# Fitting a minibinder to an ASCH domain-containing protein

A tyrosine in a loop is the landmark of this site on the target, an ASCH domain-containing protein from candidate division MSBL1. Both helices of the starting 81-residue minibinder lean against it.

Target sequence: MDRLFVPLKTEPFQWFRSGKKKWELRGISSQFNRDTVVPSRSVELRKGYNGESIWGIVDCVETFGSLESVVDNLDFRAIIPPTETRGGFLSRAKELLSGYDEFIAFRVLIEDKEK

Starting binder: NFFYRILIRILRFIIRFLYIIADFYPPFIPSFDDDGDDDDDDHGDDRENRRIADRLQFLIQQLLNLLDEVERLDEEAEAQQ

In silico complex, binder last:
């Protein structure tokens, strides 16, 4: 069983838990790319590195060459729920993803725990 | 199995040590609550810090995969007794 480990700050973790956030957006890296983020892979969403976890699966995966193309193709409120406008999302995302040239977004379906 | 249990302890120590280090190199984690206290780095080495964070996340991922495999092998060995 090969989980994708996804550490999150408290607020994005809560957004996934509440169902407001559907997509995780990351810069393409060794951990997050089309070879590691694949449909049906189990996902561990963890609060920080030492906190609690909620589990899900990767539903679908999209890659983008710019943050503008992200908002052109995805509902930005499903990525950062408190953002109200395209421009607000872009300003925030450009700050958070400074230094990346390519981006990967993956939708997570949260699973109830089974024994 | 004794050998698998020793490996599990070693891997858990290594992984926990890496978690402590990783907290000093926060990756991209979107947050709307912009208070800034826990992320007050100067942005002087943002690209370097992101590269380090990415490598740490990847290493942690590889060690978690190994830990899961060793735990599975330990369970199988115990079930055969």
């Amino acid at each position: 069983m090969d989980r994708l480990f996804v550490p999150l700050k408290t607020e994005p973790f809560q957004w996934f838990r509440s169902g407001k956030k559907k997509w995780e957006l990351r810069g393409i890296s060794s951990q997050f790319n089309r070879d590691t983020v694949v449909p049906s892979r189990s996902v561990e969403l963890r609060k920080g590195y030492n906190g609690e976890s909620i589990w899900g699966i990767v539903d679908c995966v999209e890659t983008f060459g710019s943050l503008e193309s992200v908002v052109d193709n995805l509902d930005f409120r499903a990525i950062i729920p408190p953002t109200e406008t395209r421009g607000g999302f872009l300003s925030r995302a450009k700050e958070l993803l400074s230094g990346y040239d390519e981006f990967i977004a993956f939708r997570v379906l949260i699973e109830d725990k089974e024994k | 199995n004794f050998f698998y249990r020793i490996l599990i302890r070693i891997l858990r120590f290594i992984i926990r040590f890496l978690y402590i280090i990783a907290d000093f190199y926060p990756p991209f984690i979107p947050s709307f609550d912009d208070d800034g206290d826990d992320d007050d780095d100067d942005h002087g080495d943002d690209r370097e810090n992101r590269r380090i964070a990415d490598r740490l996340q990847f290493l942690i991922q590889q060690l978690l995969n190994l830990l899961d495999e060793v735990e599975r092998l330990d369970e199988e060995a115990e079930a055969q007794q």

That tyrosine is target Y49. The binder's second helix also runs past target F5 and Q31, while the loop between its helices reaches target I80 and R92. All structures and binding effects here come from computation, not measurement. Each mutant is made from the best design so far, called the reference, and edited positions always belong to the binder.

## F to M at position 28, S to G at 31, D to T at 54

Binder F28 rests against target R26, L96 and L97. The binder's S31 backbone hydrogen-bonds to target R92, and its D54 meets target S29 and Y100.

Set against the reference, this mutant is predicted to bind far worse. No reliable pose emerges, so lost aromatic packing is only one possible cause.

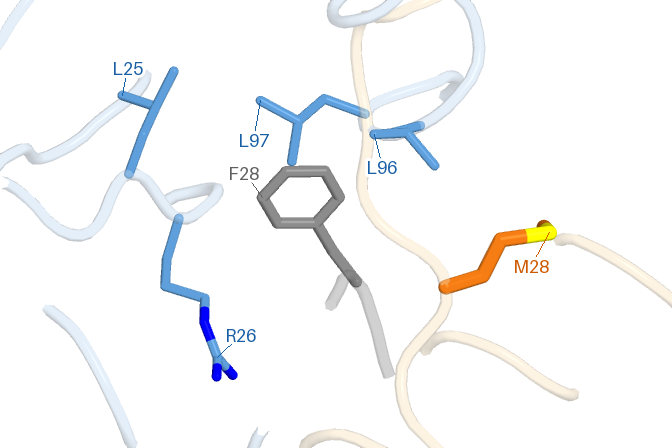
F to M at position 28, overlaid on the earlier pose, with the old side chain gray, the new one orange and target L25, R26, L96 and L97 blue. In every panel, a dashed line is a polar contact in that particular model; the text counts only contacts that most of the models share.

## F to D at position 28, D to W at 33, I to L at 60

Binder F28 covers target L96 and L97, binder D33 lies near the like-charged target E11, and binder I60 contacts target F5 and Y49.

Modelled binding is far weaker than the reference's, and the binder cannot be placed with confidence. A carboxylate beside two leucines is plausibly costly, though the other edits may contribute.

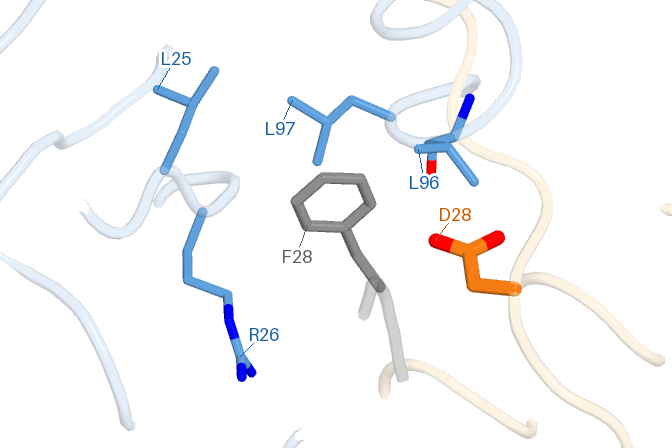
F to D at position 28, overlaid on the earlier pose beside target L25, R26, L96 and L97.

## P to F at position 26, F to V at 32, R to I at 47

Binder P26 has no steady partner, binder F32 lies on target P82, and binder R47 grazes target G99.

The predicted consequence is strengthened binding, and this mutant becomes the reference. The pose shifts: the new F26 covers target P7, L8, K9, G48 and Y49, the valine nestles among target I80, L96 and L97, and the isoleucine settles on target G99. Binder F28 leaves the two leucines, and binder D33 gains a salt bridge to target R92. Broader nonpolar burial probably helps, but no single edit can take the credit.

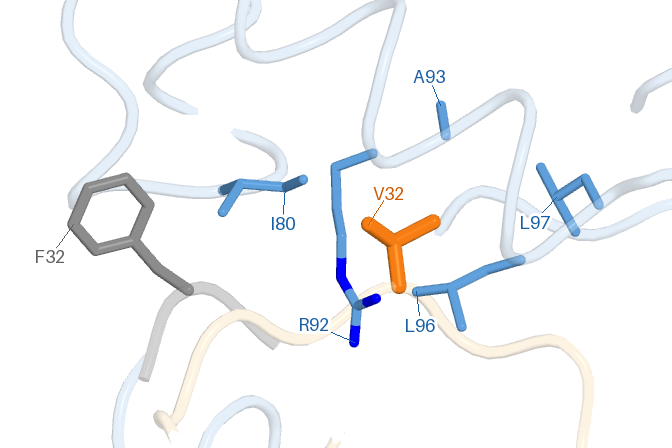
F to V at position 32, with the old binder overlaid on the new pose near target I80, R92, A93, L96 and L97.

## D to E at position 38, D to M at 41

In the binder's loop, D38 forms a salt bridge with target R92, while D41 has no lasting contact.

Compared with the reference, the mutant's computed binding is worse. Neither new residue holds the target, and binder F26 slips off target P7, L8 and Y49. Glutamate keeps the charge, so its extra length may spoil the bridge's geometry.

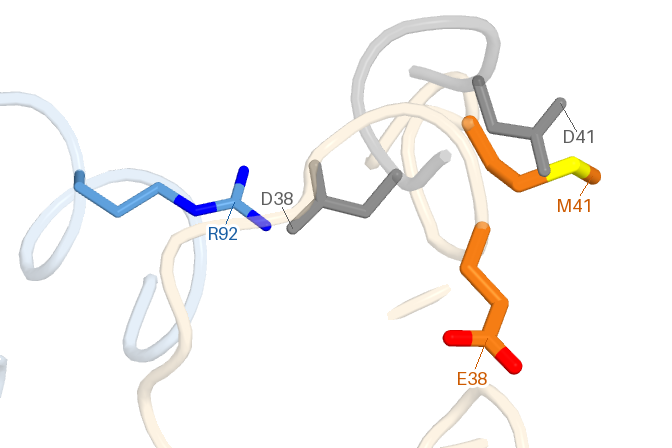
D to E at position 38 and D to M at 41, with target R92.

## D to I at position 23, D to E at 38

Binder D23 only brushes target Y49, and binder D38 pairs with target R92.

Here binding is expected to be weaker than the reference's. The isoleucine merely skims target Y49 and N50, and the salt bridge disappears again. Two setbacks sharing the glutamate suggest that aspartate suits position 38 better, although neither tests it alone.

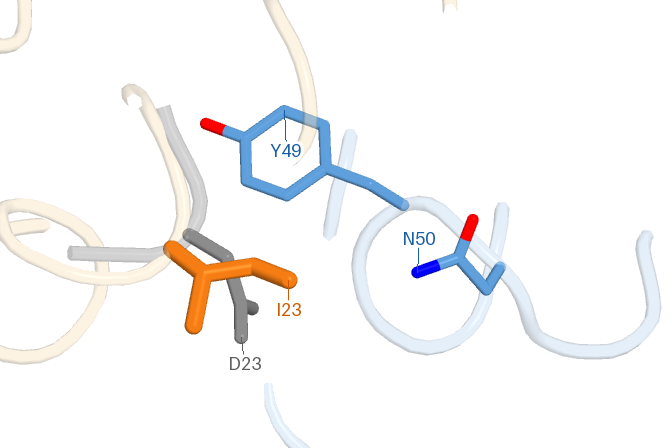
D to I at position 23, beside target Y49 and N50.

## P to V at position 30, R to Q at 50, F to H at 58

Binder P30 sits against target L97 and Y100. Binder R50 hydrogen-bonds to target S98 and the backbone of E95 and L96, and binder F58 covers target S30 and Q31.

The modelled result is greatly weakened binding. The valine hardly reaches the target, the glutamine trades arginine's bonds for contact with target Y100, and the histidine keeps only target S30. Arginine suits the exposed carbonyls at a target helix's end, so its loss may matter.

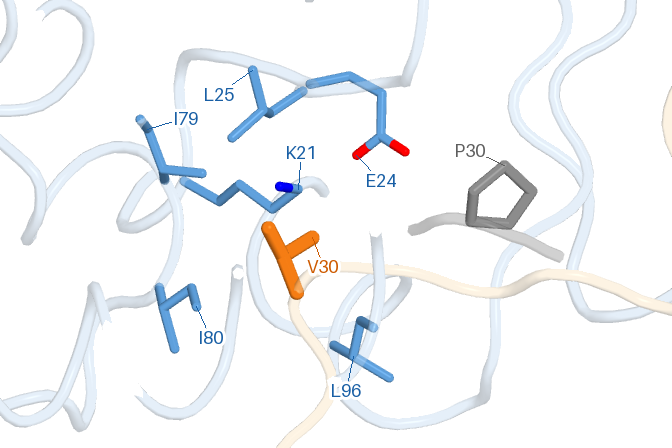
P to V at position 30, with the old binder overlaid on the new pose near target E24, L25, I80 and L96.

## F to I at position 26, Q to N at 57

Binder F26 spans target P7, L8, K9, G48 and Y49. Binder Q57 touches target P7 and hydrogen-bonds to target R26.

Weighed against the reference, this mutant is predicted to bind better, and both edits are carried forward. The isoleucine retains only target G48 and Y49, but the asparagine bonds to target Q31 and the binder's I29 backbone bonds to target K9. The shorter amide may allow a closer fit that offsets the lost packing.

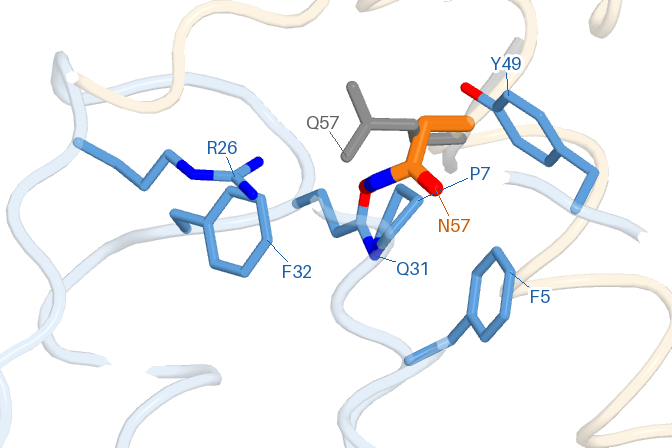
Q to N at position 57, among target F5, P7, R26, Q31 and Y49.

## A to I at position 22, R to M at 50, L to E at 64

Binder A22 abuts target Y49, binder R50 bonds to target L96 and S98, and binder L64 lies on target F5.

Computed binding is far weaker than the reference's, with no dependable pose. Crowding the tyrosine, removing hydrogen-bond donors and putting charge against an aromatic ring are all possible causes.

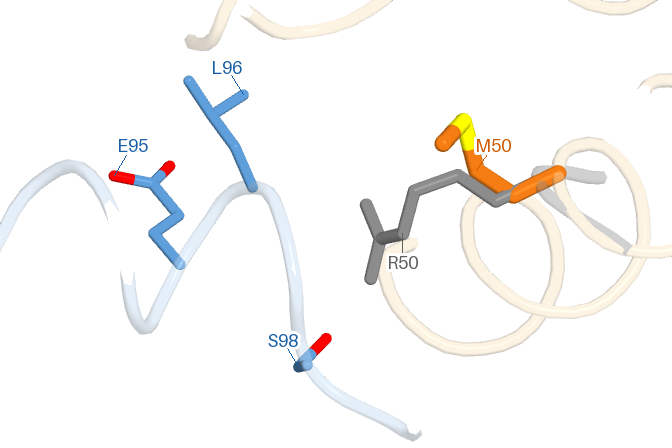
R to M at position 50, overlaid on the earlier pose beside target E95, L96 and S98.

## Y to F at position 19, N to E at 57, Q to R at 61

Binder Y19 hydrogen-bonds to target R46 and leans on target Y49. Binder N57 and Q61 both bond to target Q31, and Q61 also holds the target backbone at R3 and F5.

The predicted effect is sharply weakened binding, and the pose is uncertain. The edits remove a hydroxyl and swap two neutral amides for longer, charged groups, which could dismantle these hydrogen bonds.

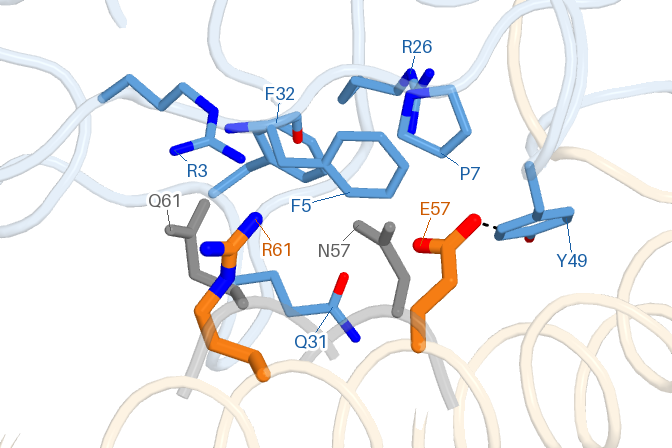
N to E at position 57 and Q to R at 61, near target R3, F5, P7 and Q31.

## D to T at position 35, N to D at 57, F to L at 58

Binder D35 skims target E11 and R92, while binder N57 and F58 both meet target Q31.

Next to the reference, this mutant's modelled binding is far worse. No trustworthy placement shows why. Aspartate matches asparagine's shape but cannot donate a side-chain hydrogen bond, and leucine lacks a flat face; either could matter.

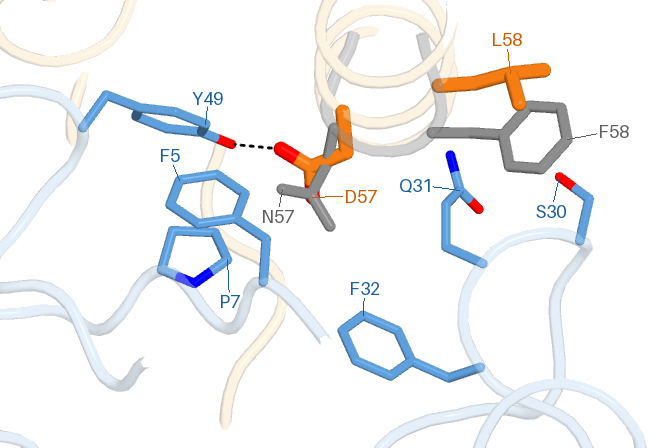
N to D at position 57 and F to L at 58, near target P7, S30 and Q31.

## Y to Q at position 19, I to W at 26, Q to D at 61

Binder Y19 engages target R46 and Y49, binder I26 touches target G48 and Y49, and binder Q61 bonds to target R3, F5 and Q31.

Expected binding falls far below the reference's, and the complex has no convincing arrangement. Tryptophan may be too bulky, aspartate too short, or the tyrosine ring missed.

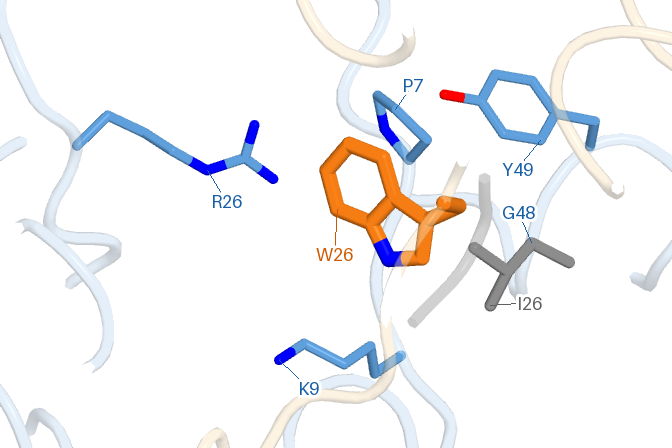
I to W at position 26, overlaid on the earlier pose beside target P7, K9, G48 and Y49.

## D to N at position 35, D to A at 54, N to H at 57

Binder D35 lightly touches target E11 and R92, binder D54 hydrogen-bonds to target Y100, and binder N57 meets target P7 and Q31.

The computed consequence is much weaker binding. The histidine adds contacts with target F5 and F32, and the backbone at position 35 bonds to target R92. However, the alanine releases target Y100 and binder R50 loses its bond to target L96. The new contacts apparently cannot repay those losses.

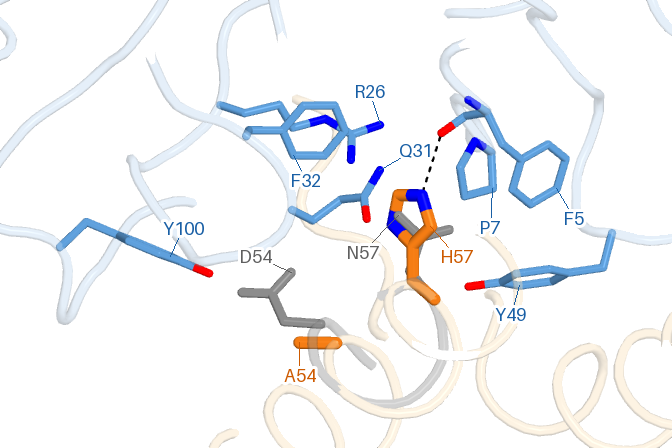
N to H at position 57 and D to A at 54, with target F5, P7, Q31, F32 and Y100.

## Y to E at position 19, V to D at 32, N to K at 57

Binder Y19 and N57 bond to target R46 and Q31 respectively. Binder V32 sits among target I80, A93, L96 and L97.

Judged against the reference, predicted binding is far worse, and no pose is credible. Burying aspartate in a hydrophobic patch is a likely penalty, though two other charges arrive with it.

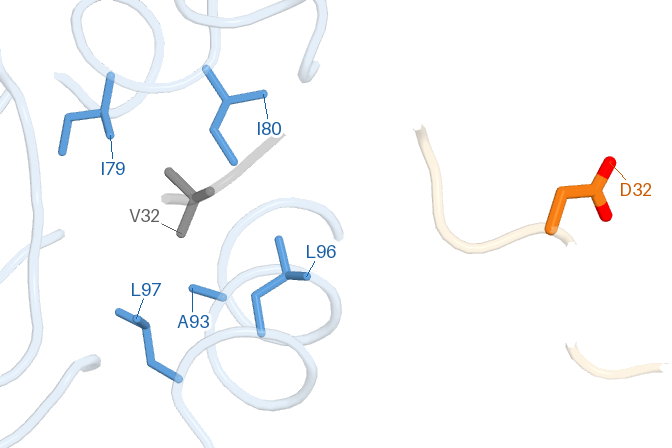
V to D at position 32, overlaid on the earlier pose among target I79, I80, A93, L96 and L97.

## I to A at position 29, R to Y at 50

Binder I29 contacts target P7 and Y49, and its backbone bonds to target K9. Binder R50 bonds to target L96 and S98.

This mutant's modelled binding is much weaker than the reference's. The alanine scarcely reaches target K9, and the tyrosine only grazes target L96. Both the loop and the second helix seem to lose an anchor.

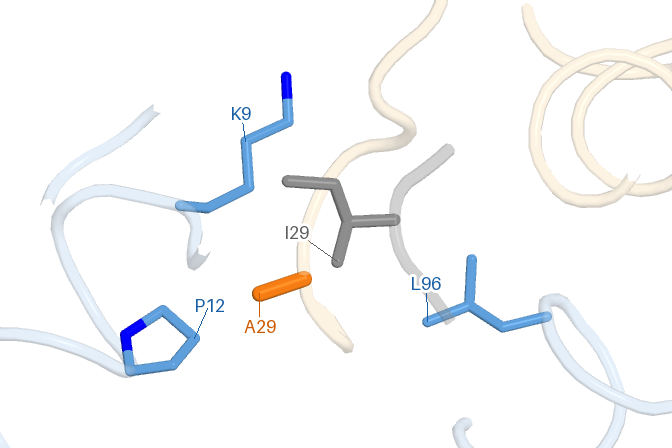
I to A at position 29, with the old binder overlaid on the new pose near target K9, P12 and L96.

## A to G at position 22, S to L at 31, N to P at 57

Binder A22 touches target Y49, binder S31 hydrogen-bonds to target K9 and E24, and binder N57 bonds to target Q31.

The expected result is severely weakened binding. The glycine keeps little contact, the leucine loses serine's bonds, and the proline meets target P7 and Q31 without a hydrogen bond. Glycine and proline may also destabilize their helices.

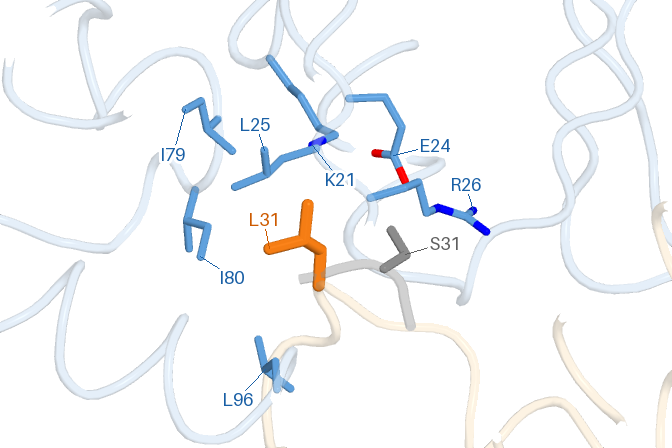
S to L at position 31, near target E24, L25, I80 and L96.

## F to Y at position 24, I to F at 26, A to L at 53

Binder F24 has no consistent contact, binder I26 rests on target G48 and Y49, and binder A53 brushes target Y49.

In comparison with the reference, computed binding is better, and all three edits are kept. The restored phenylalanine regains target P7, L8 and K9, while the other two positions gain no contacts. The ring is therefore the likeliest contributor, although indirect effects of its companions remain possible.

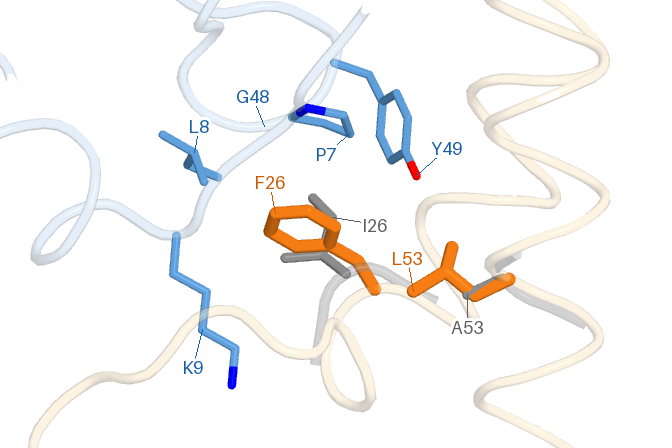
I to F at position 26 and A to L at 53, with target P7, L8, K9, G48 and Y49.

## F to Y at position 26, F to Y at 58, L to Q at 64

Binder F26 bridges the target segments around L8 and Y49, binder F58 covers target S30 and Q31, and binder L64 contacts target F5.

Binding is predicted to be far weaker than the reference's. Binder Y26 hydrogen-bonds to target T10 but leaves target P7, L8 and Y49. Position 58 keeps its partners, and the glutamine only skims target F5. The added polarity probably costs more packing than it repays.

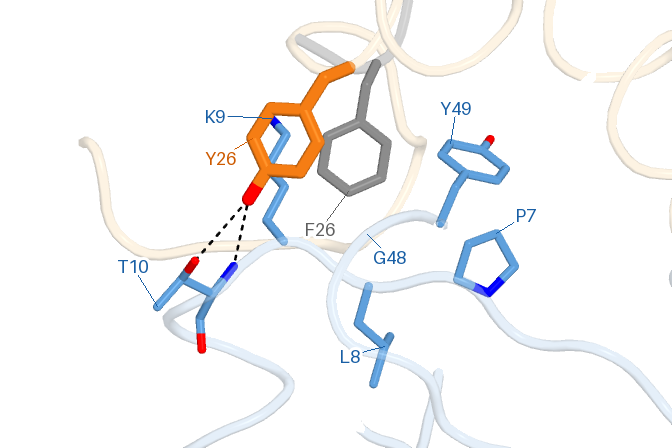
F to Y at position 26, among target P7, L8, K9, T10, G48 and Y49.

## S to V at position 31, F to D at 58

Binder S31 now only grazes target K9, P12 and L96, while binder F58 lies across target S30 and Q31.

The modelled consequence is greatly weakened binding. The valine gains target P12, but the aspartate loses target Q31. Removal of the ring is a plausible cause, though not an isolated one.

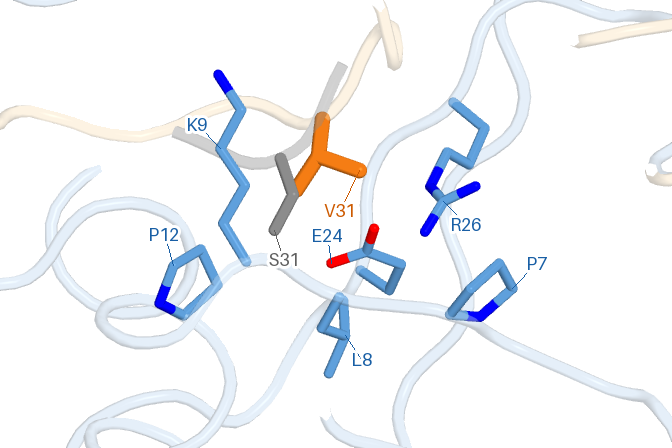
S to V at position 31, near target K9, P12 and E24.

## The resulting design and what the target wants

The best design is predicted to bind far better than the start, with a confidently modelled interface. It carries F to Y at position 24, P to F at 26, F to V at 32, R to I at 47, A to L at 53 and Q to N at 57.

Final binder: NFFYRILIRILRFIIRFLYIIADYYFPFIPSVDDDGDDDDDDHGDDIENRRILDRLNFLIQQLLNLLDEVERLDEEAEAQQ

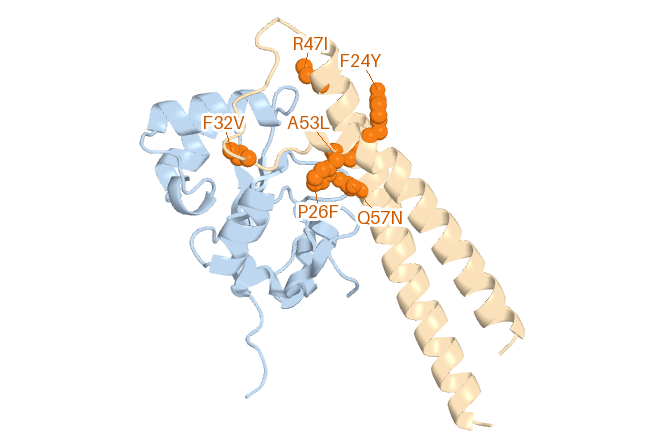
The whole final complex, with the target pale blue, the binder pale orange and side chains that differ from the start as orange spheres.

Because the edits come in groups, preferences at single positions are inferences. The predictions favor surrounding target Y49 with binder Y19, A22, F26 and I60. Position 26 accommodates phenylalanine or isoleucine, with the ring reaching more of the target. They also favor nonpolar side chains elsewhere: binder I29 on target P7, V32 by target I80, F58 over target S30 and Q31, and L64 on target F5.

Among polar residues, they favor arginine at position 50 for the target backbone around L96, aspartate at 54 for target Y100, and aspartate over glutamate at 38. Neutral amides suit 57 and 61: in the final model, binder N57 bonds to target Y49, and binder Q61 to target Q31 and the F5 backbone.

The predictions argue against charge at positions 28, 32, 57, 58, 61 and 64, larger rings at 26, and glycine or proline at helical positions 22 and 57. Above all, they favor adding nonpolar contact while keeping the second helix hydrogen-bonded to the target.